# Substitutions in a minibinder against holo-[acyl-carrier-protein] synthase

The target is holo-[acyl-carrier-protein] synthase from Candidatus Calescamantes bacterium.

Target sequence: MMVKGVGIDIIRISRVEKVYSTHGERFLKRVFSDEEIRYILRSEAKFLERVASTFSAKEAVFKTIGMKRPIIFREIEIIRKPFPSVRIYGHTKDEALRKGIHQIFVSISHDGDLCITIAIAVG

Starting binder sequence: DEEIVELLKRALRDVFDRIGDIKIVDKAFDKIVELLRSAGFSDEEIEKIEDSYEEVKEELKKEQ

Co-folded model of the target and the binder:
């Protein structure tokens, strides 16, 4: 098993707040799966953190694959139980498989206004 | 930035522990250091991250 790519994403939660205040629920539905939205909405207190961390994880995962933008965000799903993991669908999955990627590990850390995600693709 | 470095250390330790395989972890870390240098992290910031990685590496060796 070999490392096929790595990705890092750093985002400020306050920046996500500005995007959400501008686009509202349309942004959430365009970017996140129903399961991700369910996780995000589980806590009002953590809503923005969860939006930011989930969005950042998709960016980090995308970077491990090395495909051209734009990102099809709904094709990269972040699963939270029992720890953050990744499911990939559609064209994004086809490209990952073409590059020999069979698994992507992801870790998310945040403190205050900062959220950092690291992703490692192997195959 | 010290806050960014600390968050990176936490994320790295978490993902490396879940991977577990020291050969994979070592190769991934080499690539991550390359990314950090290209993103403008200082030698001092990278050294702190490398020190943290050495601790993780020693823990993984003990578990094998």
């Amino acid at each position: 098993m070999m490392v096929k790519g790595v990705g890092i994403d750093i985002i400020r939660i306050s920046r996500v707040e500005k995007v959400y205040s501008t686009h509202g629920e349309r942004f959430l539905k365009r970017v996140f799966s129903d399961e991700e939205i369910r996780y995000i909405l589980r806590s009002e207190a953590k809503f923005l953190e969860r939006v930011a961390s989930t969005f950042s994880a998709k960016e980090a995962v995308f970077k491990t694959i090395g495909m051209k933008r734009p990102i099809i965000f709904r094709e990269i799903e972040i699963i939270r139980k029992p720890f953050p993991s990744v499911r990939i669908y559609g064209h994004t999955k086809d490209e990952a498989l073409r590059k020999g990627i069979h698994q992507i590990f992801v870790s998310i850390s945040h403190d205050g206004d900062l959220c950092i995600t690291i992703a490692i693709a192997v195959g | 930035d010290e806050e960014i470095v600390e968050l990176l250390k936490r994320a790295l330790r978490d993902v490396f522990d879940r991977i577990g395989d020291i050969k994979i972890v070592d190769k991934a870390f080499d690539k991550i250091v390359e990314l950090l240098r290209s993103a403008g992290f200082s030698d001092e910031e990278i050294e702190k991250i490398e020190d943290s990685y050495e601790e993780v590496k020693e823990e993984l060796k003990k578990e094998q």

Every structure and outcome here comes from computation, and none has been measured.

## 1. D14E+K31L

The predicted consequence of D14E+K31L is preserved binding, so the starting design remains the baseline. In the binder's first helix, Asp14 hydrogen-bonds to target Ser107, whereas the longer Glu14 only grazes Ser107 and Ile108. In the second helix, Leu31 rests on target Val3 and Val6 as Lys31 did, suggesting that lysine's hydrocarbon stem provides this contact.

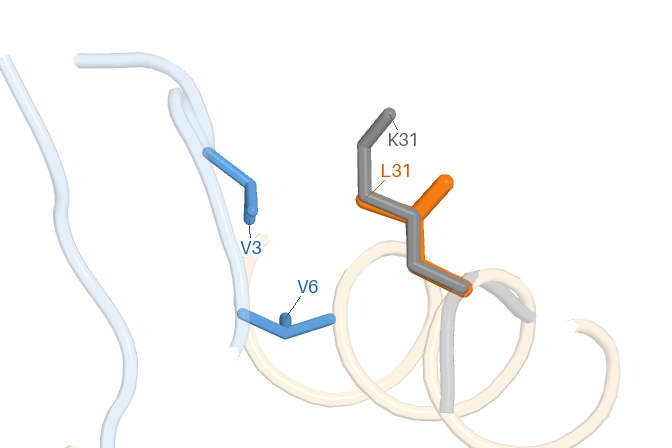
K31L beside target Val3 and Val6, with the old side chain gray, the new one orange and target residues blue. Each close-up shows one of several predicted models, with close polar atoms joined by dashes; only those that persist from model to model count as bonds in the text.

## 2. I19L+K31E

The binder with I19L+K31E is a weaker predicted hit than the baseline, with no reliable placement on the target. Binder Ile19 had packed against target Phe105 and Ile120. Leucine branches differently and may fit less well, while Glu31 brings a shorter, acidic side chain to the target's valines.

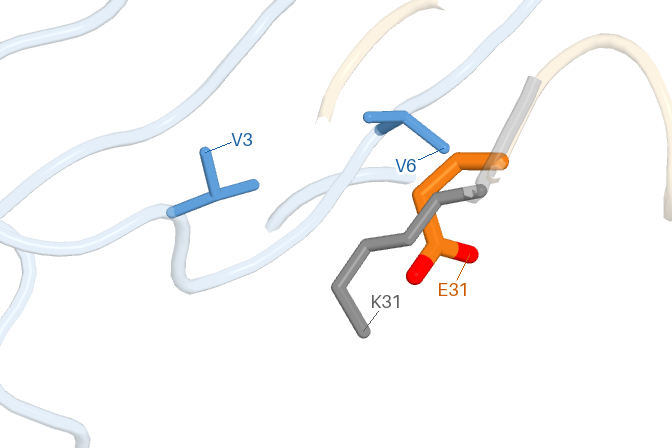
K31E near target Val3 and Val6, with the variant overlaid on the earlier pose.

## 3. R18W+A28K

Following R18W+A28K, the target is expected to be bound worse than by the baseline, and the pose becomes uncertain. Binder Arg18 lay against target Phe83 and hydrogen-bonded to the backbone of Pro84 and Val106, an arrangement tryptophan is unlikely to copy. Lys28 also puts bulk and charge where a small alanine met target Ile120.

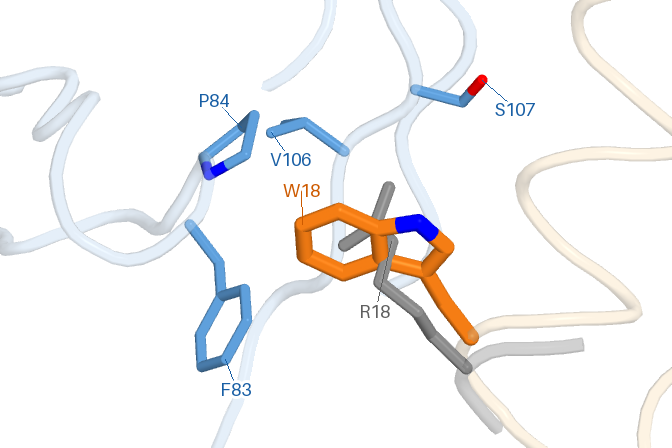
R18W with target Phe83, Pro84, Val106 and Ser107.

## 4. L12F+I24P

As a result of L12F+I24P, predicted affinity drops, and no convincing pose emerges. A ring at binder position 12 may crowd target Ile118, where leucine had packed. Binder Ile24 touched target Met1, and proline, lacking a backbone NH, could disturb the second helix there.

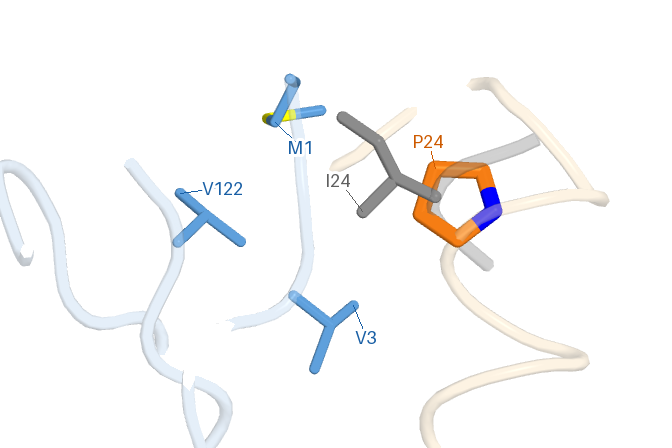
I24P with target Met1, Val3 and Val122.

## 5. A11S+A28P

When A11S+A28P is introduced, modelled binding is weakened and the binder's position is unresolved. Binder Ala11 sat against target Ile118, with a backbone hydrogen bond to Ser107, so a hydroxyl may be unwelcome in such close quarters. Proline could equally be responsible, by bending the helix where Ala28 met target Ile120.

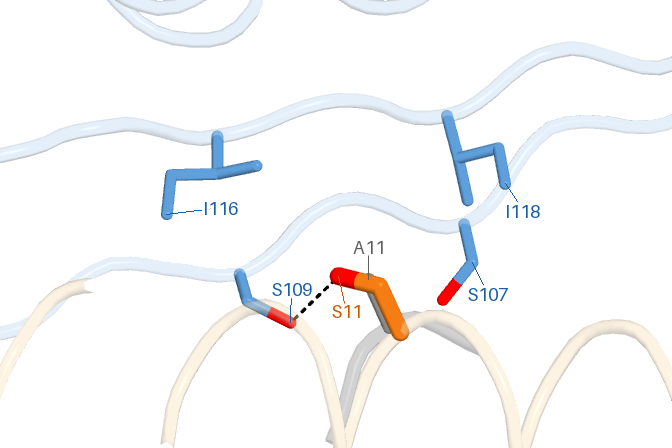
A11S among target Ser107, Ser109, Ile116 and Ile118.

## 6. I4K+I24K

The interaction made by the I4K+I24K variant is predicted to lose strength against the baseline. Binder Ile4 contacted target Leu114 and Ile116, and Ile24 contacted Met1. Placing charges against these nonpolar partners probably costs binding, though no dependable pose is available to show how.

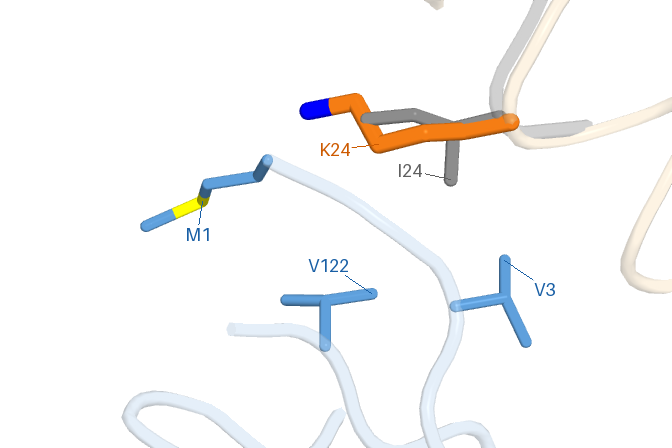
I24K near target Met1, Val3 and Val122.

## 7. E6R+R18A

The computed consequence of E6R+R18A is weakened binding, without a trustworthy pose. Binder Glu6 had no steady contact to lose. Alanine at position 18, however, cannot reach the target's Pro84 and Val106 backbone or cover Phe83 as arginine did, making R18A the likelier cause.

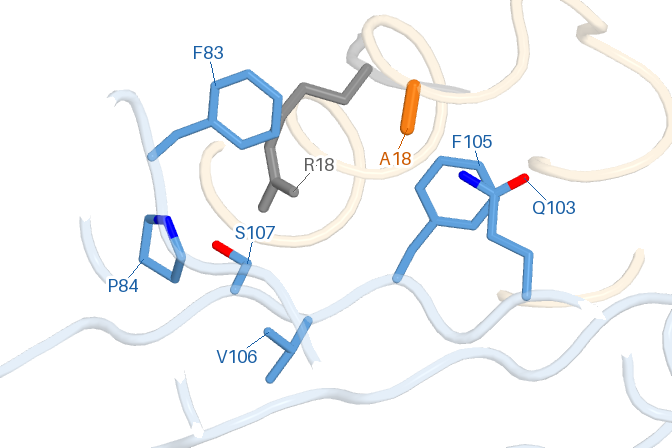
R18A near target Phe83, Pro84 and Val106, with the variant overlaid on the earlier pose.

## 8. E6R+D14R

The binder with E6R+D14R is a stronger predicted hit and becomes the baseline. Binder Arg6 forms a salt bridge with target Asp111, which the original glutamate would tend to repel. Arg14 exchanges aspartate's hydrogen bond to target Ser107 for one to the Ile108 backbone. Either could supply the gain. Since E6R also appears in variant 7, this result adds to the suspicion that losing Arg18 was the problem there.

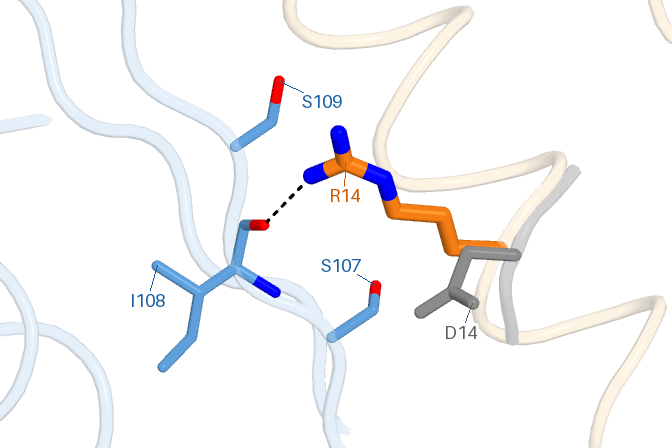
D14R beside target Ser107, Ile108 and Ser109.

## 9. L8F+I19F

Following L8F+I19F, the target is predicted to be bound far worse than by the baseline, and no pose is credible. Binder Leu8 nestled among target Ile8, Ile116 and Ile118, while Ile19 met Phe105 and Ile120. Both replacements remain hydrophobic, so the likely trouble is shape: rigid rings may keep the helix from seating on the target's strands.

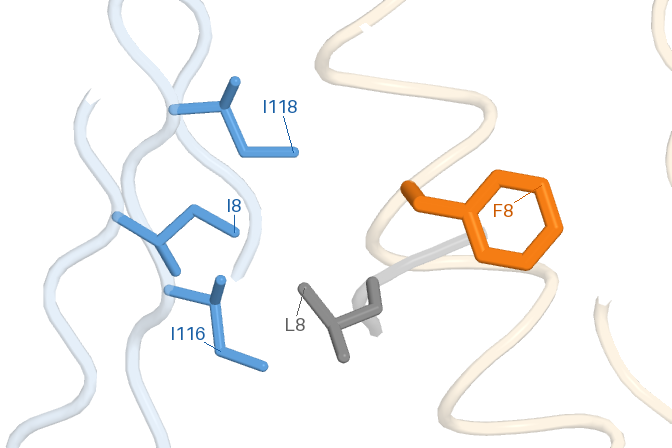
L8F among target Ile8, Ile116 and Ile118, with the variant overlaid on the earlier pose.

## 10. L7Q+V15Q

As a result of L7Q+V15Q, modelled affinity falls, and the binder adopts a different pose. Binder Leu7 had packed along target Ser109 to Asp111 and against Leu114 and Ile116, while Val15 covered Phe105 to Ser107 and Ile120. Gln7 instead lies by target Gly5 and hydrogen-bonds to the Val6 backbone, and Gln15 bonds to the backbone of target Ile8 and Ile10. These polar contacts apparently cannot replace the original packing.

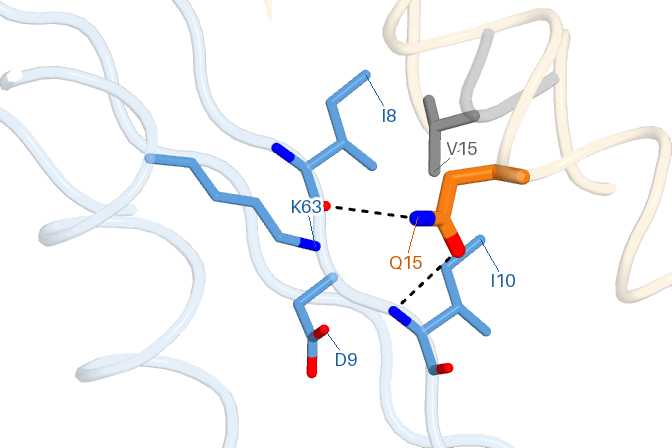
V15Q near target Ile8, Asp9, Ile10 and Lys63, with the old binder overlaid on the new pose.

## 11. L8Q+A11L

When L8Q+A11L is introduced, predicted binding is greatly weakened, leaving no well-defined pose. Binder Gln8 offers a polar amide to the target isoleucines that Leu8 contacted. Leu11 adds bulk where alanine let the helix approach target Ser107 and Ile118. Either mismatch could unseat the helix.

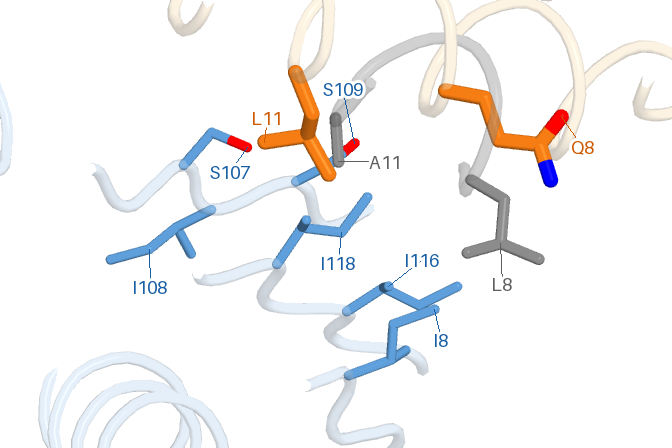
L8Q+A11L near target Ile8, Ser107, Ile116 and Ile118, with the variant overlaid on the earlier pose.

## 12. L12A+A28M

The interaction made by the L12A+A28M variant is expected to be much weaker than the baseline's, and its geometry is uncertain. Shrinking binder Leu12 may leave a gap over target Ile118, while enlarging Ala28 may cause crowding at target Ile120. Lysine, proline and methionine at position 28 all accompany losses, hinting at a need for alanine, though each came with another substitution.

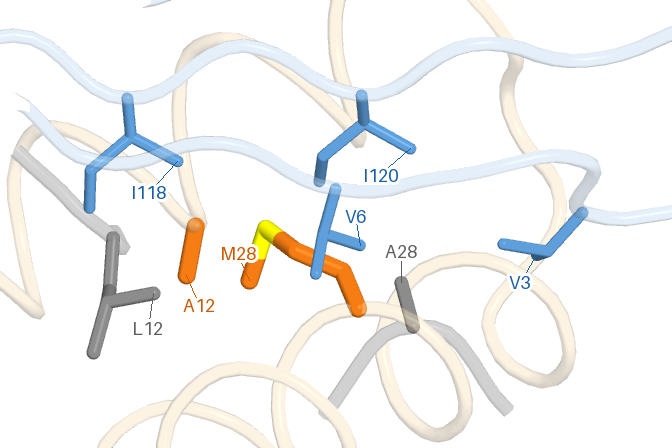
L12A+A28M near target Val3, Val6, Ile118 and Ile120, with the variant overlaid on the earlier pose.

## 13. I4A+I19V

The predicted consequence of I4A+I19V is weakened binding, with no secure placement. In this baseline, binder Ile4 only brushes target Ile10, Leu114 and Ile116, whereas Ile19 packs against Phe105 and Ile120. Both substitutions remove nonpolar surface. Leucine, phenylalanine and valine at position 19 have each appeared in a weaker pair, so isoleucine's particular shape may matter.

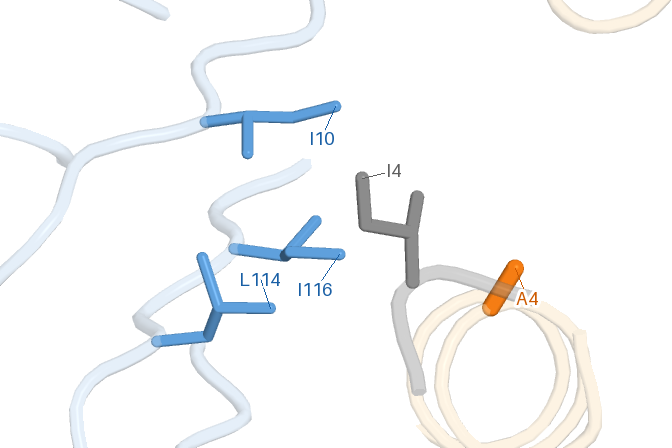
I4A near target Ile10, Leu114 and Ile116, with the variant overlaid on the earlier pose.

## 14. E3L+D17L

The binder with E3L+D17L is a far stronger predicted hit and becomes the baseline, retaining Arg6 and Arg14. Binder Glu3 touched target Leu114, and Leu3 packs against both Leu114 and Asp111. This plausibly improves nonpolar contact while removing a negative charge near an acidic target residue. Position 17 makes no steady contact before or after, but leucine favors helices more than aspartate does and could help indirectly. The two contributions cannot be separated.

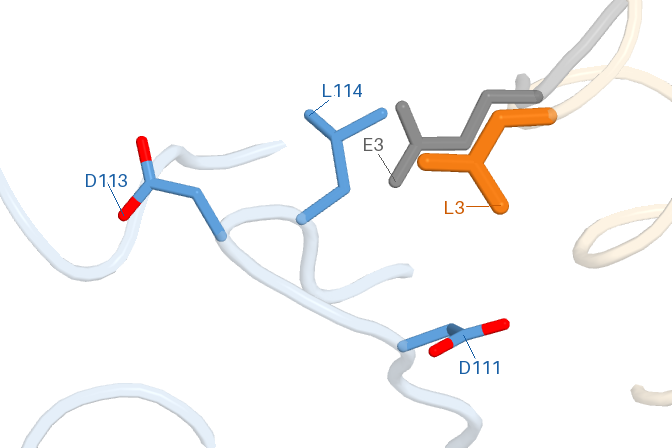
E3L beside target Asp111, Asp113 and Leu114.

## 15. I32L+A39L

Following I32L+A39L, the target is expected to be bound worse than by the baseline. Binder position 32, in the second helix, shifts its contact from target Val6 to Ile8, while position 39 has no lasting contact with either side chain. Binder Leu8 gains packing on target Ile118, and Leu35 on Gly7. These additions do not yield a better result, and the contacts leave the loss largely unexplained.

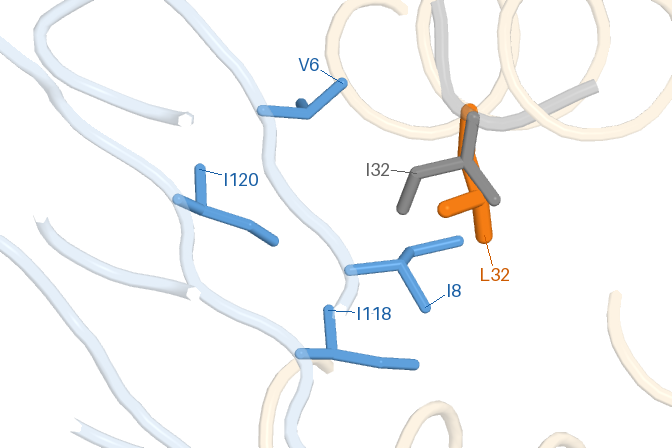
I32L among target Val6, Ile8, Ile118 and Ile120.

## 16. R10K+I24V

As a result of R10K+I24V, computed affinity declines. Binder Lys10 still lies against target Ser109, and Val24 still meets Met1. Both side chains are smaller and may cover their partners less fully, but the unchanged contacts offer no clear explanation.

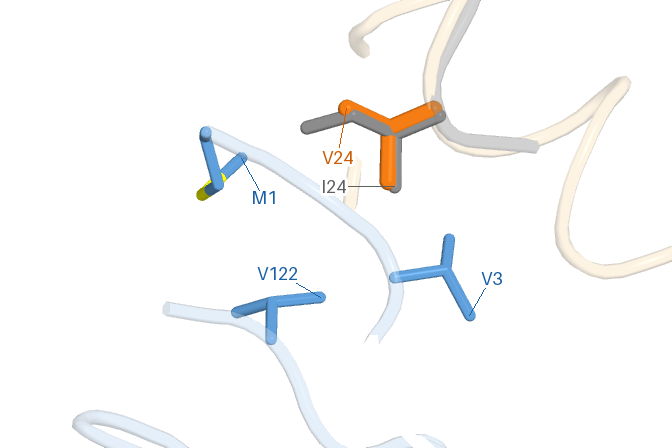
I24V with target Met1, Val3 and Val122.

## 17. R14K+K31L

When R14K+K31L is introduced, modelled binding is sharply weakened. Binder Arg14 only skims target Ser107 in this baseline, while Lys14 hydrogen-bonds to the Ile108 backbone and Val15 gains contact with target Val106. Leu31 keeps target Val6 but loses Val3. K31L was tolerated in variant 1, which casts suspicion on R14K, although the background differs and the contacts do not account for so large a drop.

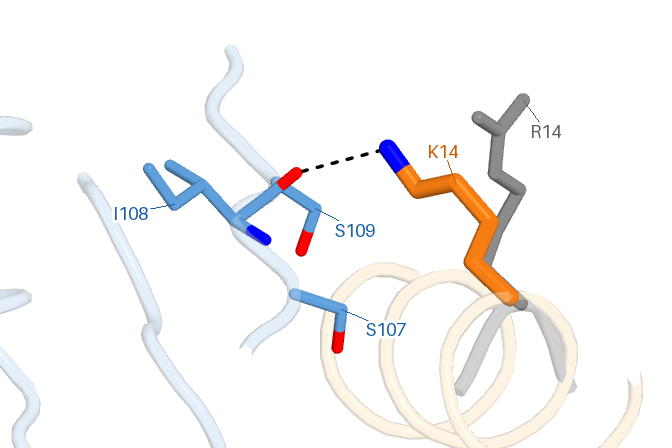
R14K beside target Ser107, Ile108 and Ser109.

## 18. L8I+S52E

The interaction made by the L8I+S52E variant is predicted to lose much of the baseline's strength. Binder Ile8 keeps leucine's contact with target Ile116, but binder Leu12 loses its packing on Ile118. Branching closer to the backbone may alter how the helix sits. Position 52, in the third helix, makes no steady target contact as serine or glutamate, though an indirect effect remains possible.

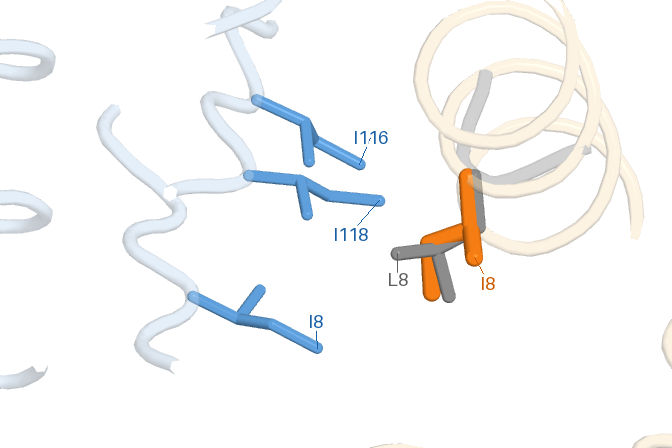
L8I among target Ile8, Ile116 and Ile118.

## The final design

The best design is variant 14, carrying E3L+E6R+D14R+D17L. Its predicted binding is far better than the starting design's, and its interface is modelled with confidence.

Final binder sequence: DELIVRLLKRALRRVFLRIGDIKIVDKAFDKIVELLRSAGFSDEEIEKIEDSYEEVKEELKKEQ

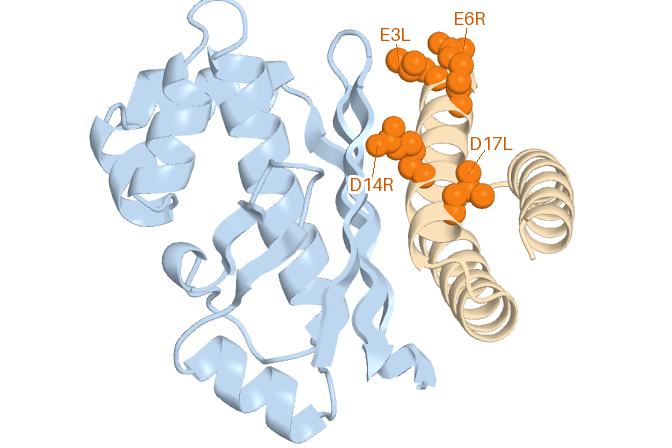
The whole final complex, with the target pale blue, the binder pale orange and side chains that differ from the start as orange spheres.

## What this target wants

The predictions favor a close-fitting, mostly nonpolar helix laid across the target's strands. Binder Leu7, Leu8, Ala11, Leu12, Val15, Phe16 and Ile19 form its core, covering target Phe105, Ser107, Ser109, Leu114, Ile116, Ile118 and Ile120. The second helix extends this surface, with Ile24, Lys27, Ala28, Lys31, Ile32, Leu35 and Leu36 meeting target Met1, Val3, Val6, Ile8 and Ile120. Positions 11 and 28 appear to need small side chains, and the other core positions their existing hydrophobic shapes.

At one end of the first helix, the models favor leucine at binder position 3, beside Ile4 on target Leu114, and arginine at position 6, opposite target Asp111. At the other, they favor Arg18, which reaches target Phe83 and the backbone of Pro84 and Val106. Arg10, Arg14 and Leu17 are worth keeping, though their roles are less clear.

The predictions argue against polar groups or added aromatic rings in the core, prolines in the second helix and acidic side chains near target Asp111. Even conservative swaps accompany losses. Because every variant pairs two substitutions, these preferences remain inferences about the individual positions.